The target was a DUF3090 family protein from Actinomycetota.

Target sequence: MAMNNLGPAEWFVVGAIGPPGKRRFYFQVVADGNRHSLLAEKQQVEALASQGWRSLQRSGVEVDATAVESILSSDLEIDDPAGGEDFRVGTINVGIRPSGLMNISFESDRDEQGLMFMVSPEQFRAMALLARRLVRAGRPICPWCRLPKNPDGHECPARN

Starting minibinder sequence: MRRIEYVYRFKDGEAELVRVDDDDSRFRLRFVFDDGPLISFELDGEDEEEVMELFREVMEELE

Modelled complex:
Amino acid sequence: MAMNNLGPAEWFVVGAIGPPGKRRFYFQVVADGNRHSLLAEKQQVEALASQGWRSLQRSGVEVDATAVESILSSDLEIDDPAGGEDFRVGTINVGIRPSGLMNISFESDRDEQGLMFMVSPEQFRAMALLARRLVRAGRPICPWCRLPKNPDGHECPARN
Amino acid sequence: MRRIEYVYRFKDGEAELVRVDDDDSRFRLRFVFDDGPLISFELDGEDEEEVMELFREVMEELE
């Protein structure tokens, strides 16, 4: 495995490109002055966001809510790679150091490419919150309360 | 040498607890999805009891 170690990330986000039902998800990392785009499946985005956050919470590392809000208030829109992504993600590895810094690696599903980088807990939390929004954006909107509906059911505050 | 200690089957795949090295408390929590994706979380430095507690909670959340 040829792992490209990018060091600390300046920017780590997730986004989606394309029409509803045919969206492509991308992780994007800016590190060492370069942007990397990694094609991902919805399940990978969901799992990294939810299980990565749970792992971070369980580690006992304090997450600075003000820093998370600052990141979320910045420009987080991805650039469309237009078929120029680095690779399609197969394996994701996550490590959390005692300091709270998180080592993340993405490995290609088709060849021996890989990227690794470090993010702060706040960068990771912000990415996880973005992921949750993106995944939920494809759900139908309830006409009564204007909230996304779950496939199995919906607790509608307008209809109690 | 890697060794799968425990496996839990959920709707979309399997959660695996893997021991990486016999001499250290080096574990991986892996999510292996049926359509191919794999996510691995390093649990290095954790003792076995803490790792098992984490895995039990993960199983409860996936249920």
């Amino acid at each position: 495995m040829a792992m490209n170690n990018l060091g600390p990330a300046e920017w780590f986000v997730v986004g989606a490109i394309g029409p509803p039902g045919k969206r492509r998800f991308y992780f994007q990392v800016v590190a060492d002055g370069n942007r990397h785009s990694l094609l991902a499946e919805k399940q990978q985005v969901e799992a990294l966001a939810s299980q990565g956050w749970r792992s971070l919470q369980r580690s006992g590392v304090e997450v600075d809510a003000t820093a998370v809000e600052s990141i979320l208030s910045s420009d987080l829109e991805i650039d469309d790679p237009a078929g120029g992504e680095d690779f399609r993600v197969g394996t994701i590895n996550v490590g959390i150091r005692p300091s709270g810094l998180m080592n993340i690696s993405f490995e290609s599903d088709r060849d021996e490419q890989g990227l690794m980088f470090m993010v702060s807990p706040e960068q990771f939390r912000a990415m996880a919150l973005l992921a949750r929004r993106l995944v939920r954006a494809g759900r139908p909107i309830c006409p009564w309360c204007r909230l996304p509906k779950n496939p199995d059911g919906h607790e509608c505050p307008a209809r109690n | 040498m890697r060794r799968i200690e425990y496996v839990y089957r959920f709707k979309d795949g399997e959660a695996e607890l893997v021991r990486v090295d016999d001499d250290d408390s080096r574990f991986r929590l892996r999510f292996v999805f049926d359509d191919g994706p794999l996510i691995s979380f390093e649990l290095d430095g954790e003792d076995e009891e803490e790792v098992m507690e984490l895995f039990r909670e993960v199983m409860e959340e996936l249920e």

All structures and binding outcomes described here were predicted by computation, and none was measured.

The first design carried L38W, in the binder's fourth strand. The starting binder could not be placed reliably on the target, so Leu38 had no known partners. The mutation was disfavored by the calculation. The placement remained uncertain, leaving no contacts to explain the result.

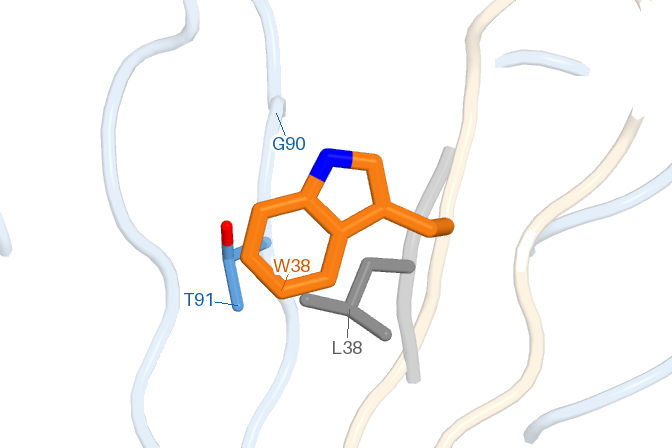
L38W near target Gly90 and Thr91, with the old side chain gray, the new one orange and target residues blue. Here and below, any dashes link polar atoms that lie close in one sampled model; the description keeps to bonds found in a majority of the models.

The next design combined L38N with E57I and E61N in the binder's helix, again at positions without defined contacts. It underperformed the starting binder in silico. No reliable arrangement emerged, and the three effects could not be separated.

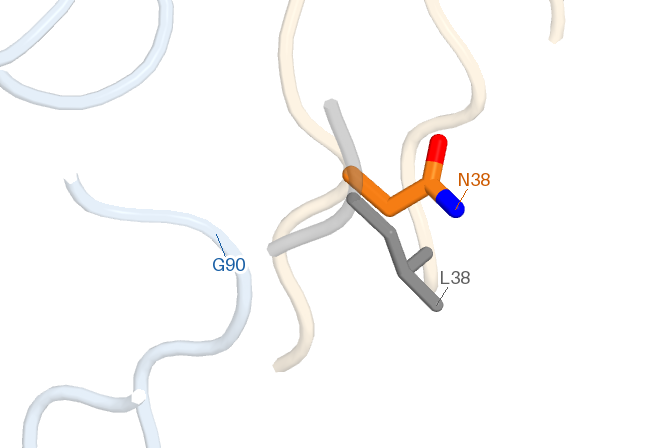
L38N near target Gly90, with the old binder laid onto the new pose.

E42Q replaced a fourth-strand glutamate, also without known partners, with its neutral amide. The calculation favored it, and it became the working design. The binder now had a defined position, with Gln42 making a backbone hydrogen bond to target Val94 and resting against Gly95. Since either residue could form that bond, removing the charge may have eased pairing of the two strands.

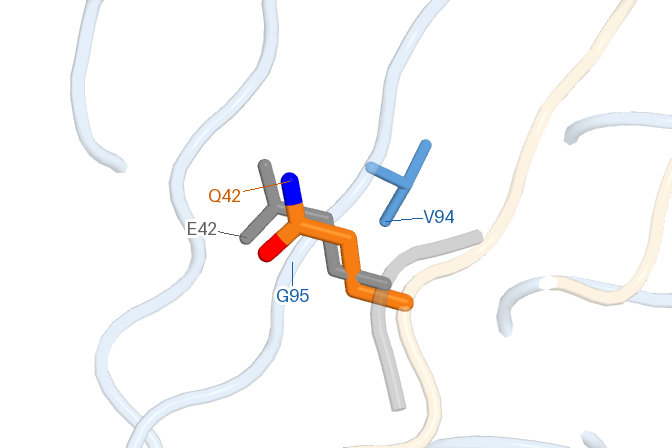
E42Q beside target Val94 and Gly95.

E61L altered a helix glutamate that hydrogen-bonded to target Gln51 and formed a salt bridge with target Arg54. This design was strongly disfavored. The modelled complex became unreliable, plausibly because leucine could supply neither polar interaction.

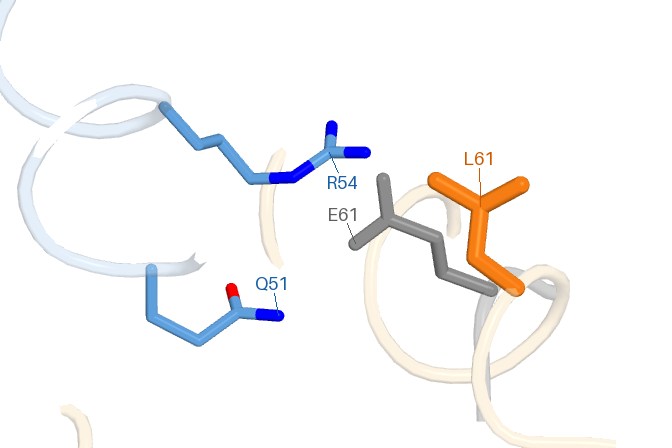
E61L near target Gln51 and Arg54, with the variant laid onto the earlier pose.

P37T changed the fourth-strand proline that lay against target Gln44. In silico, it underperformed by a wide margin. The binder lost its defined placement, which that contact did little to explain.

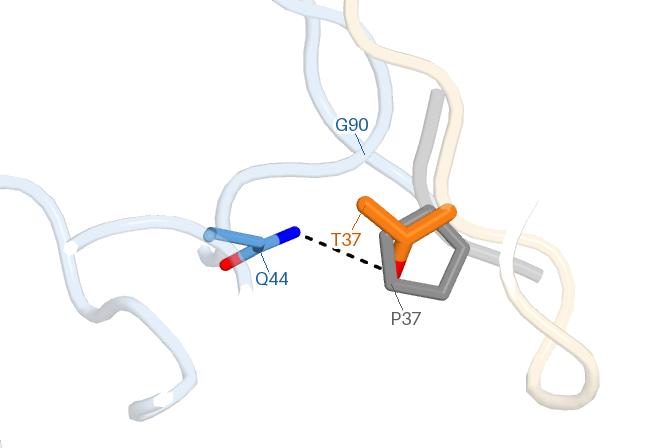
P37T near target Gln44 and Gly90.

P37T was then combined with I39V and E61D. Binder Pro37 and Glu61 had the contacts just described, while Ile39 touched target Gln44, Ala47, Leu48 and Ile92. The combination outperformed the working design in silico, and all three mutations were carried forward. Thr37 met target Gln44 and Gly90, Val39 gave up only Leu48, and Asp61 kept the Arg54 salt bridge without the Gln51 hydrogen bond. Threonine's effect evidently depended on its companions. Perhaps the smaller valine let the strand settle differently, but no design tested it alone.

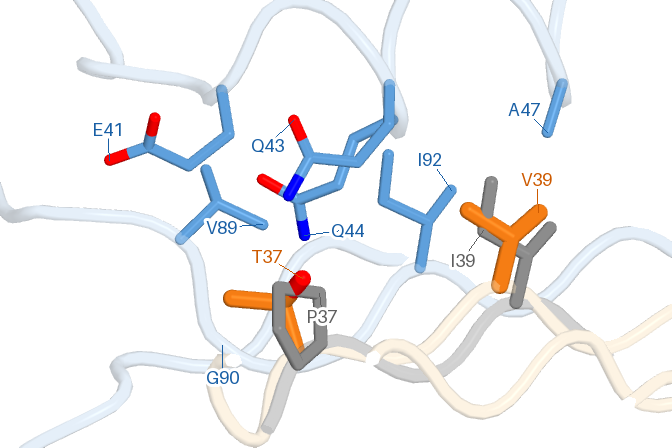
I39V and P37T among target Glu41, Gln43, Gln44, Ala47, Val89, Gly90 and Ile92.

L54Q and D61Y both changed the binder's helix, where Leu54 leaned on target Arg54 and Arg58, and Asp61 paired with Arg54. The calculation disfavored the pair. Gln54 reached only Arg58, and Tyr61 lay against target Ser50. Binder Phe33 gained target Ala47, but binder Glu50 lost a backbone hydrogen bond to Arg58. Both mutations abandoned target Arg54, so either could have been responsible.

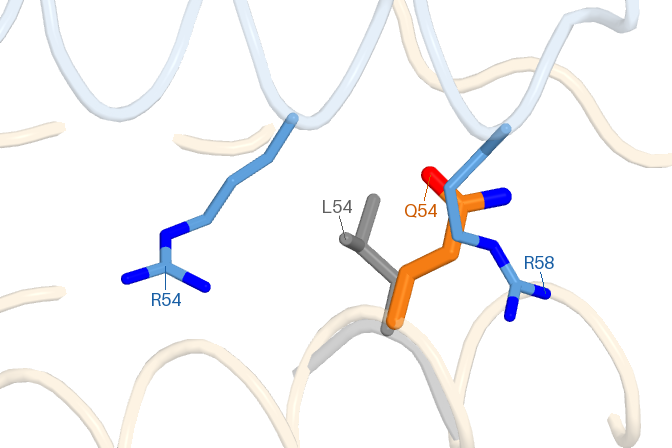
L54Q beside target Arg54 and Arg58.

The following design joined F33I with D61E. Phe33, in the binder's third strand, covered target Gln43 and Gln44, while Asp61 bridged to target Arg54. This design fell far short in silico and could not be placed with confidence. Glu61 had been accommodated earlier, which cast suspicion on the loss of the aromatic ring without isolating it.

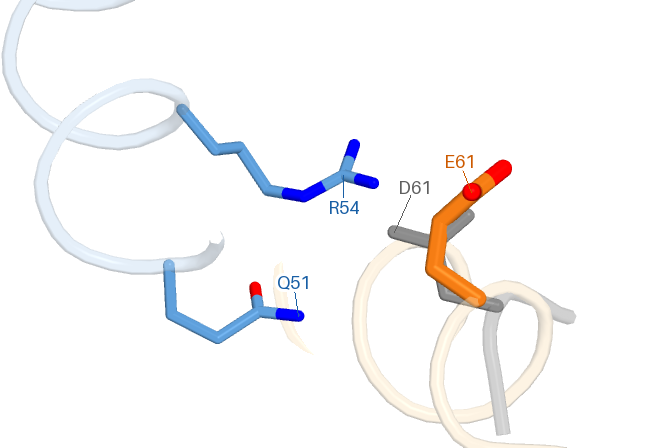
D61E near target Gln51 and Arg54, with the variant laid onto the earlier pose.

D44E lengthened a binder loop aspartate that had no consistent target contact. It was disfavored by the calculation. Glu44 merely grazed target Ile96, a poor partner for a carboxylate, although so faint a contact did not explain the result.

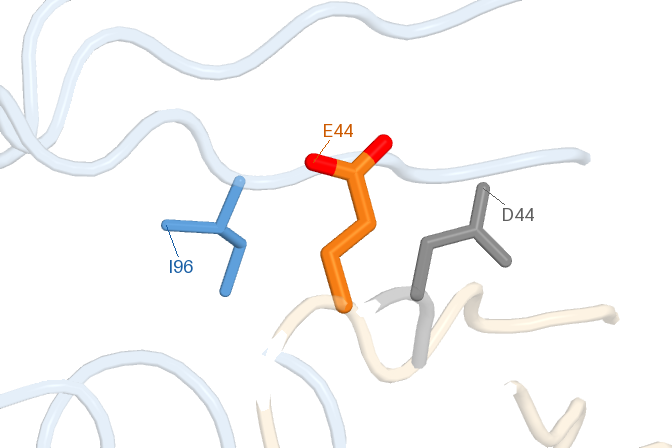
D44E near target Ile96.

S40N changed a fourth-strand serine whose backbone hydrogen-bonded to target Ile92 and Val94. The mutant outperformed in silico and became the working design. Asn40 preserved the backbone pairing while also lying against target Asn93 and hydrogen-bonding to it, and binder Phe33 gained target Ala47. The longer amide probably reached a polar partner that serine could not.

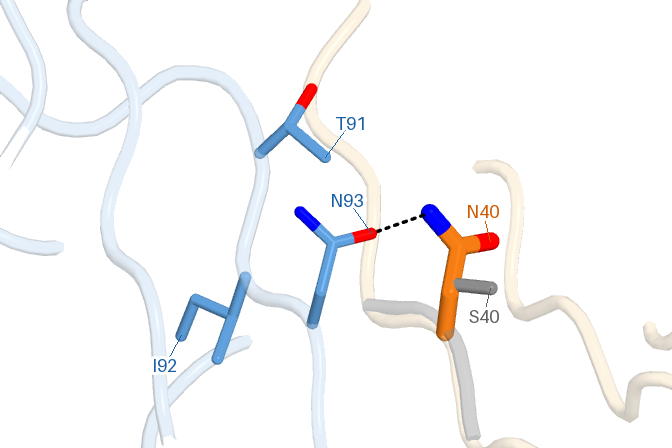
S40N beside target Thr91, Ile92 and Asn93.

E50I replaced a helix glutamate that shared a backbone hydrogen bond with target Arg58. The calculation found little difference, and the mutation was not kept. Ile50 only brushed Arg58, but binder Glu53 now touched that arginine and binder Val58 met target Gln51, possibly offsetting the loss.

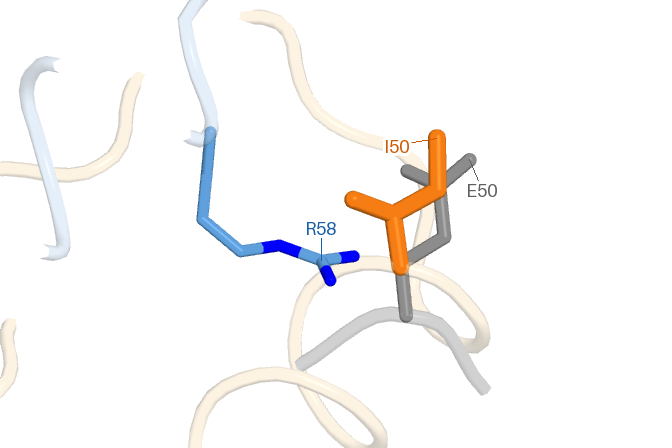
E50I near target Arg58.

E57K reversed the charge of a helix glutamate that formed salt bridges with target Arg54 and Arg58. It was heavily disfavored, and no dependable complex was predicted. Lysine presumably introduced repulsion where there had been attraction.

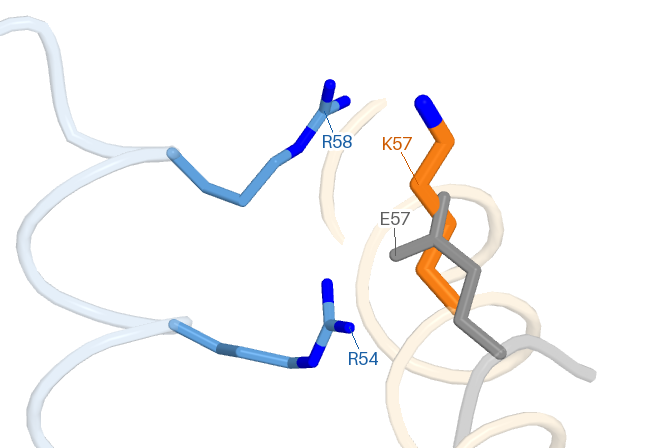
E57K near target Arg54 and Arg58.

L54M put a more flexible side chain in place of the binder leucine resting on those same arginines. This design underperformed in silico. Like glutamine before it, methionine retained target Arg58 but lost Arg54, suggesting that the position needed to cover both.

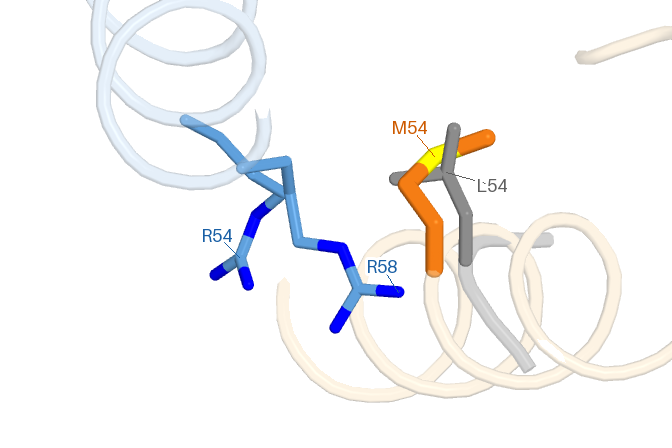
L54M beside target Arg54 and Arg58.

E46D shortened a binder loop glutamate that formed a salt bridge with target Arg58. The calculation disfavored it. Asp46 kept that bridge, but binder Glu57 lost its own to Arg58. The shorter acid may have drawn the arginine into a less suitable position.

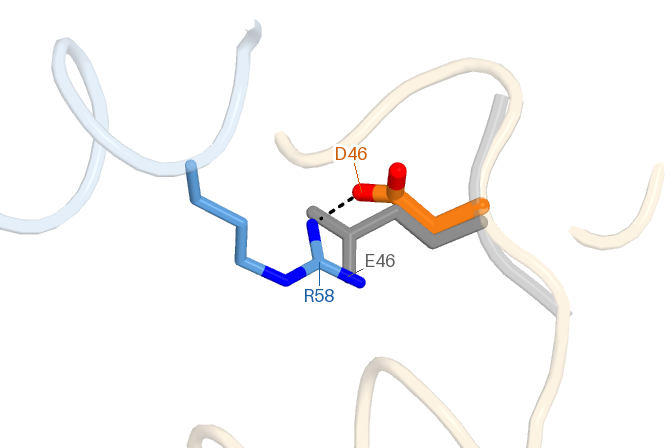
E46D beside target Arg58.

F31M, F33W and E57R were introduced together. In the binder's third strand, Phe31 touched target Gln51 and Phe33 touched Gln43, Gln44 and Ala47, while Glu57 paired with both target arginines. The design underperformed severely in silico, and its placement became uncertain. Charge reversal was a plausible cause, given E57K, but the third-strand mutations could also have contributed.

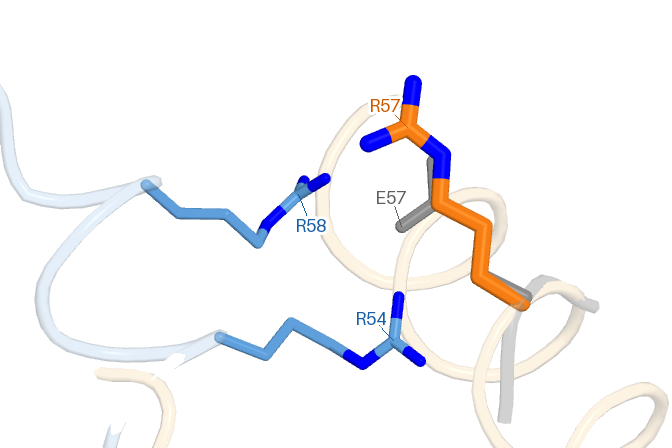
E57R near target Arg54 and Arg58, with the variant laid onto the earlier pose.

F41L reduced a fourth-strand phenylalanine nestled among target Leu48, Gln51, Gly52 and Val94. It was strongly disfavored, and the binder no longer had a dependable position. Leucine was probably too small to fill this largely nonpolar hollow between the target's helix and strand.

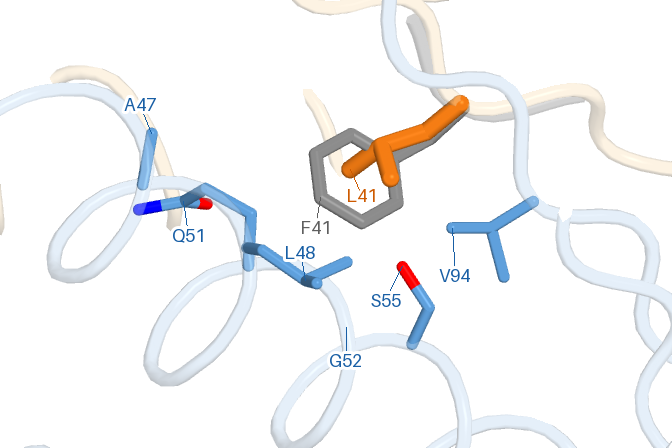
F41L among target Ala47, Leu48, Gln51, Gly52, Ser55 and Val94.

F41L was next paired with L38K. Binder Phe41 occupied that hollow, while Leu38 made backbone hydrogen bonds to target Gly90 and Ile92 and touched Thr91. In silico, this design fell well below the working design. Lys38 preserved leucine's contacts, whereas Leu41 no longer reached target Leu48. Binder Val58 gained target Gln51, and Phe33 lost Ala47. Together with the single mutant, this pointed to an underfilled hollow.

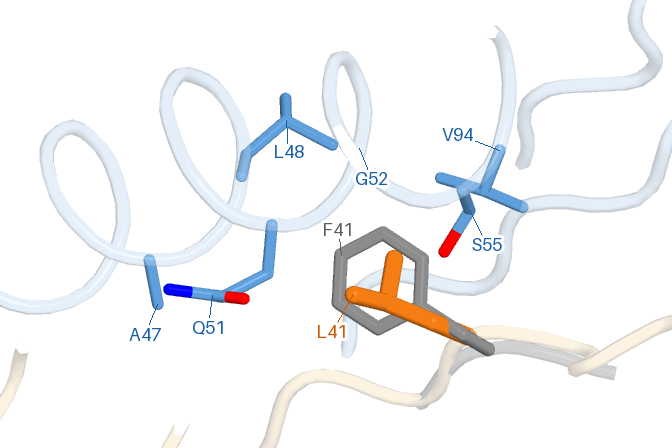
F41L, in the double mutant, among target Ala47, Leu48, Gln51, Gly52, Ser55 and Val94.

E57L removed the charge from the binder glutamate that bridged target Arg54 and Arg58. The calculation disfavored it sharply, and the complex was again poorly defined. Because leucine added no positive charge, losing the acid seemed damaging even without repulsion.

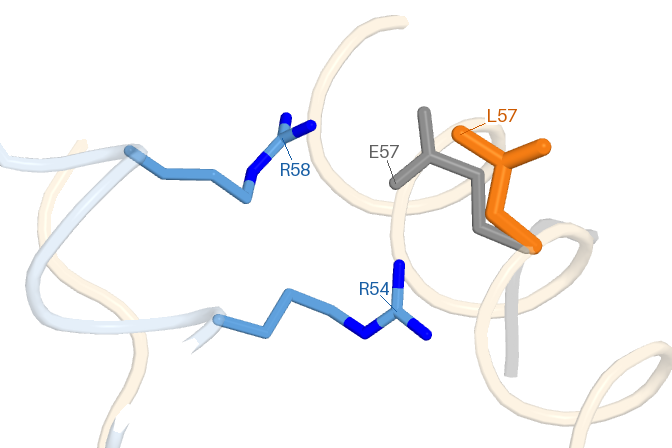
E57L near target Arg54 and Arg58, with the variant laid onto the earlier pose.

L38K was also combined with L54F. Binder Leu38 lay along target Gly90, Thr91 and Ile92, and Leu54 against target Arg54 and Arg58. The pair was favored by the calculation, and both were kept. Lys38 held the same contacts, while Phe54 covered both arginines and added target Ser55. Binder Asp44 gained a backbone hydrogen bond to Arg58, Glu50 exchanged its own for a salt bridge, and Glu57 released that arginine. Binder Val58 also met target Gln51. A flat ring suits arginine side chains, making Phe54 the likelier contributor, though neither mutation was tested alone.

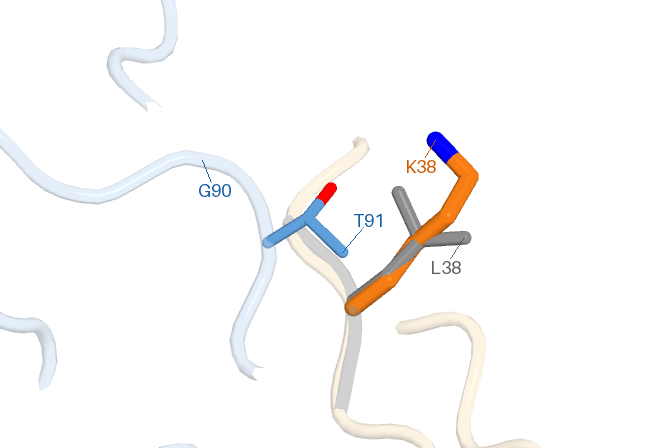
L38K beside target Gly90 and Thr91.

This design was the best overall. It carried P37T, L38K, I39V, N40 in place of serine, E42Q, L54F and E61D, far outperformed the starting binder in silico, and had a confidently predicted interface.

Final sequence: MRRIEYVYRFKDGEAELVRVDDDDSRFRLRFVFDDGTKVNFQLDGEDEEEVMEFFREVMEDLE

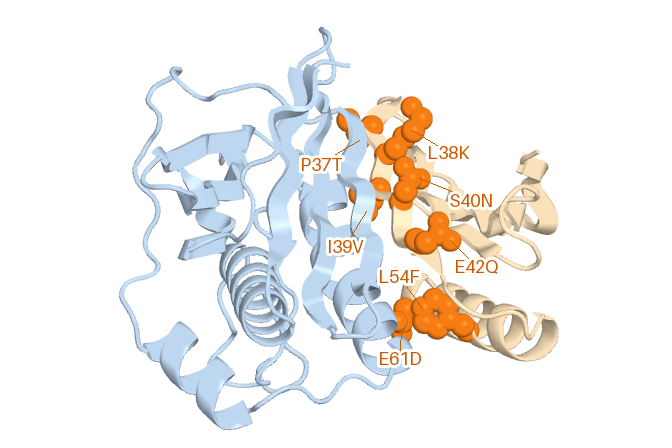
The final complex, with the target pale blue, the binder pale orange and side chains differing from the start as orange spheres.

The predictions favored a binder that paired its fourth strand, through the backbones of residues 38, 40 and 42, with target Gly90, Ile92 and Val94. Neutral amides suited binder positions 40 and 42, the former engaging target Asn93. Binder position 41 called for a large aromatic side chain against target Leu48 and Val94, while Phe31, Phe33 and Val39 covered the target's helix. Around target Arg54 and Arg58, the preferred arrangement was acids at binder positions 57 and 61, with a hydrophobic residue at 54 broad enough to touch both arginines. The predictions argued against shrinking binder Phe41, placing a basic or nonpolar residue at 57, removing the acid at 61, using methionine at 54, or introducing Thr37 without its accompanying mutations.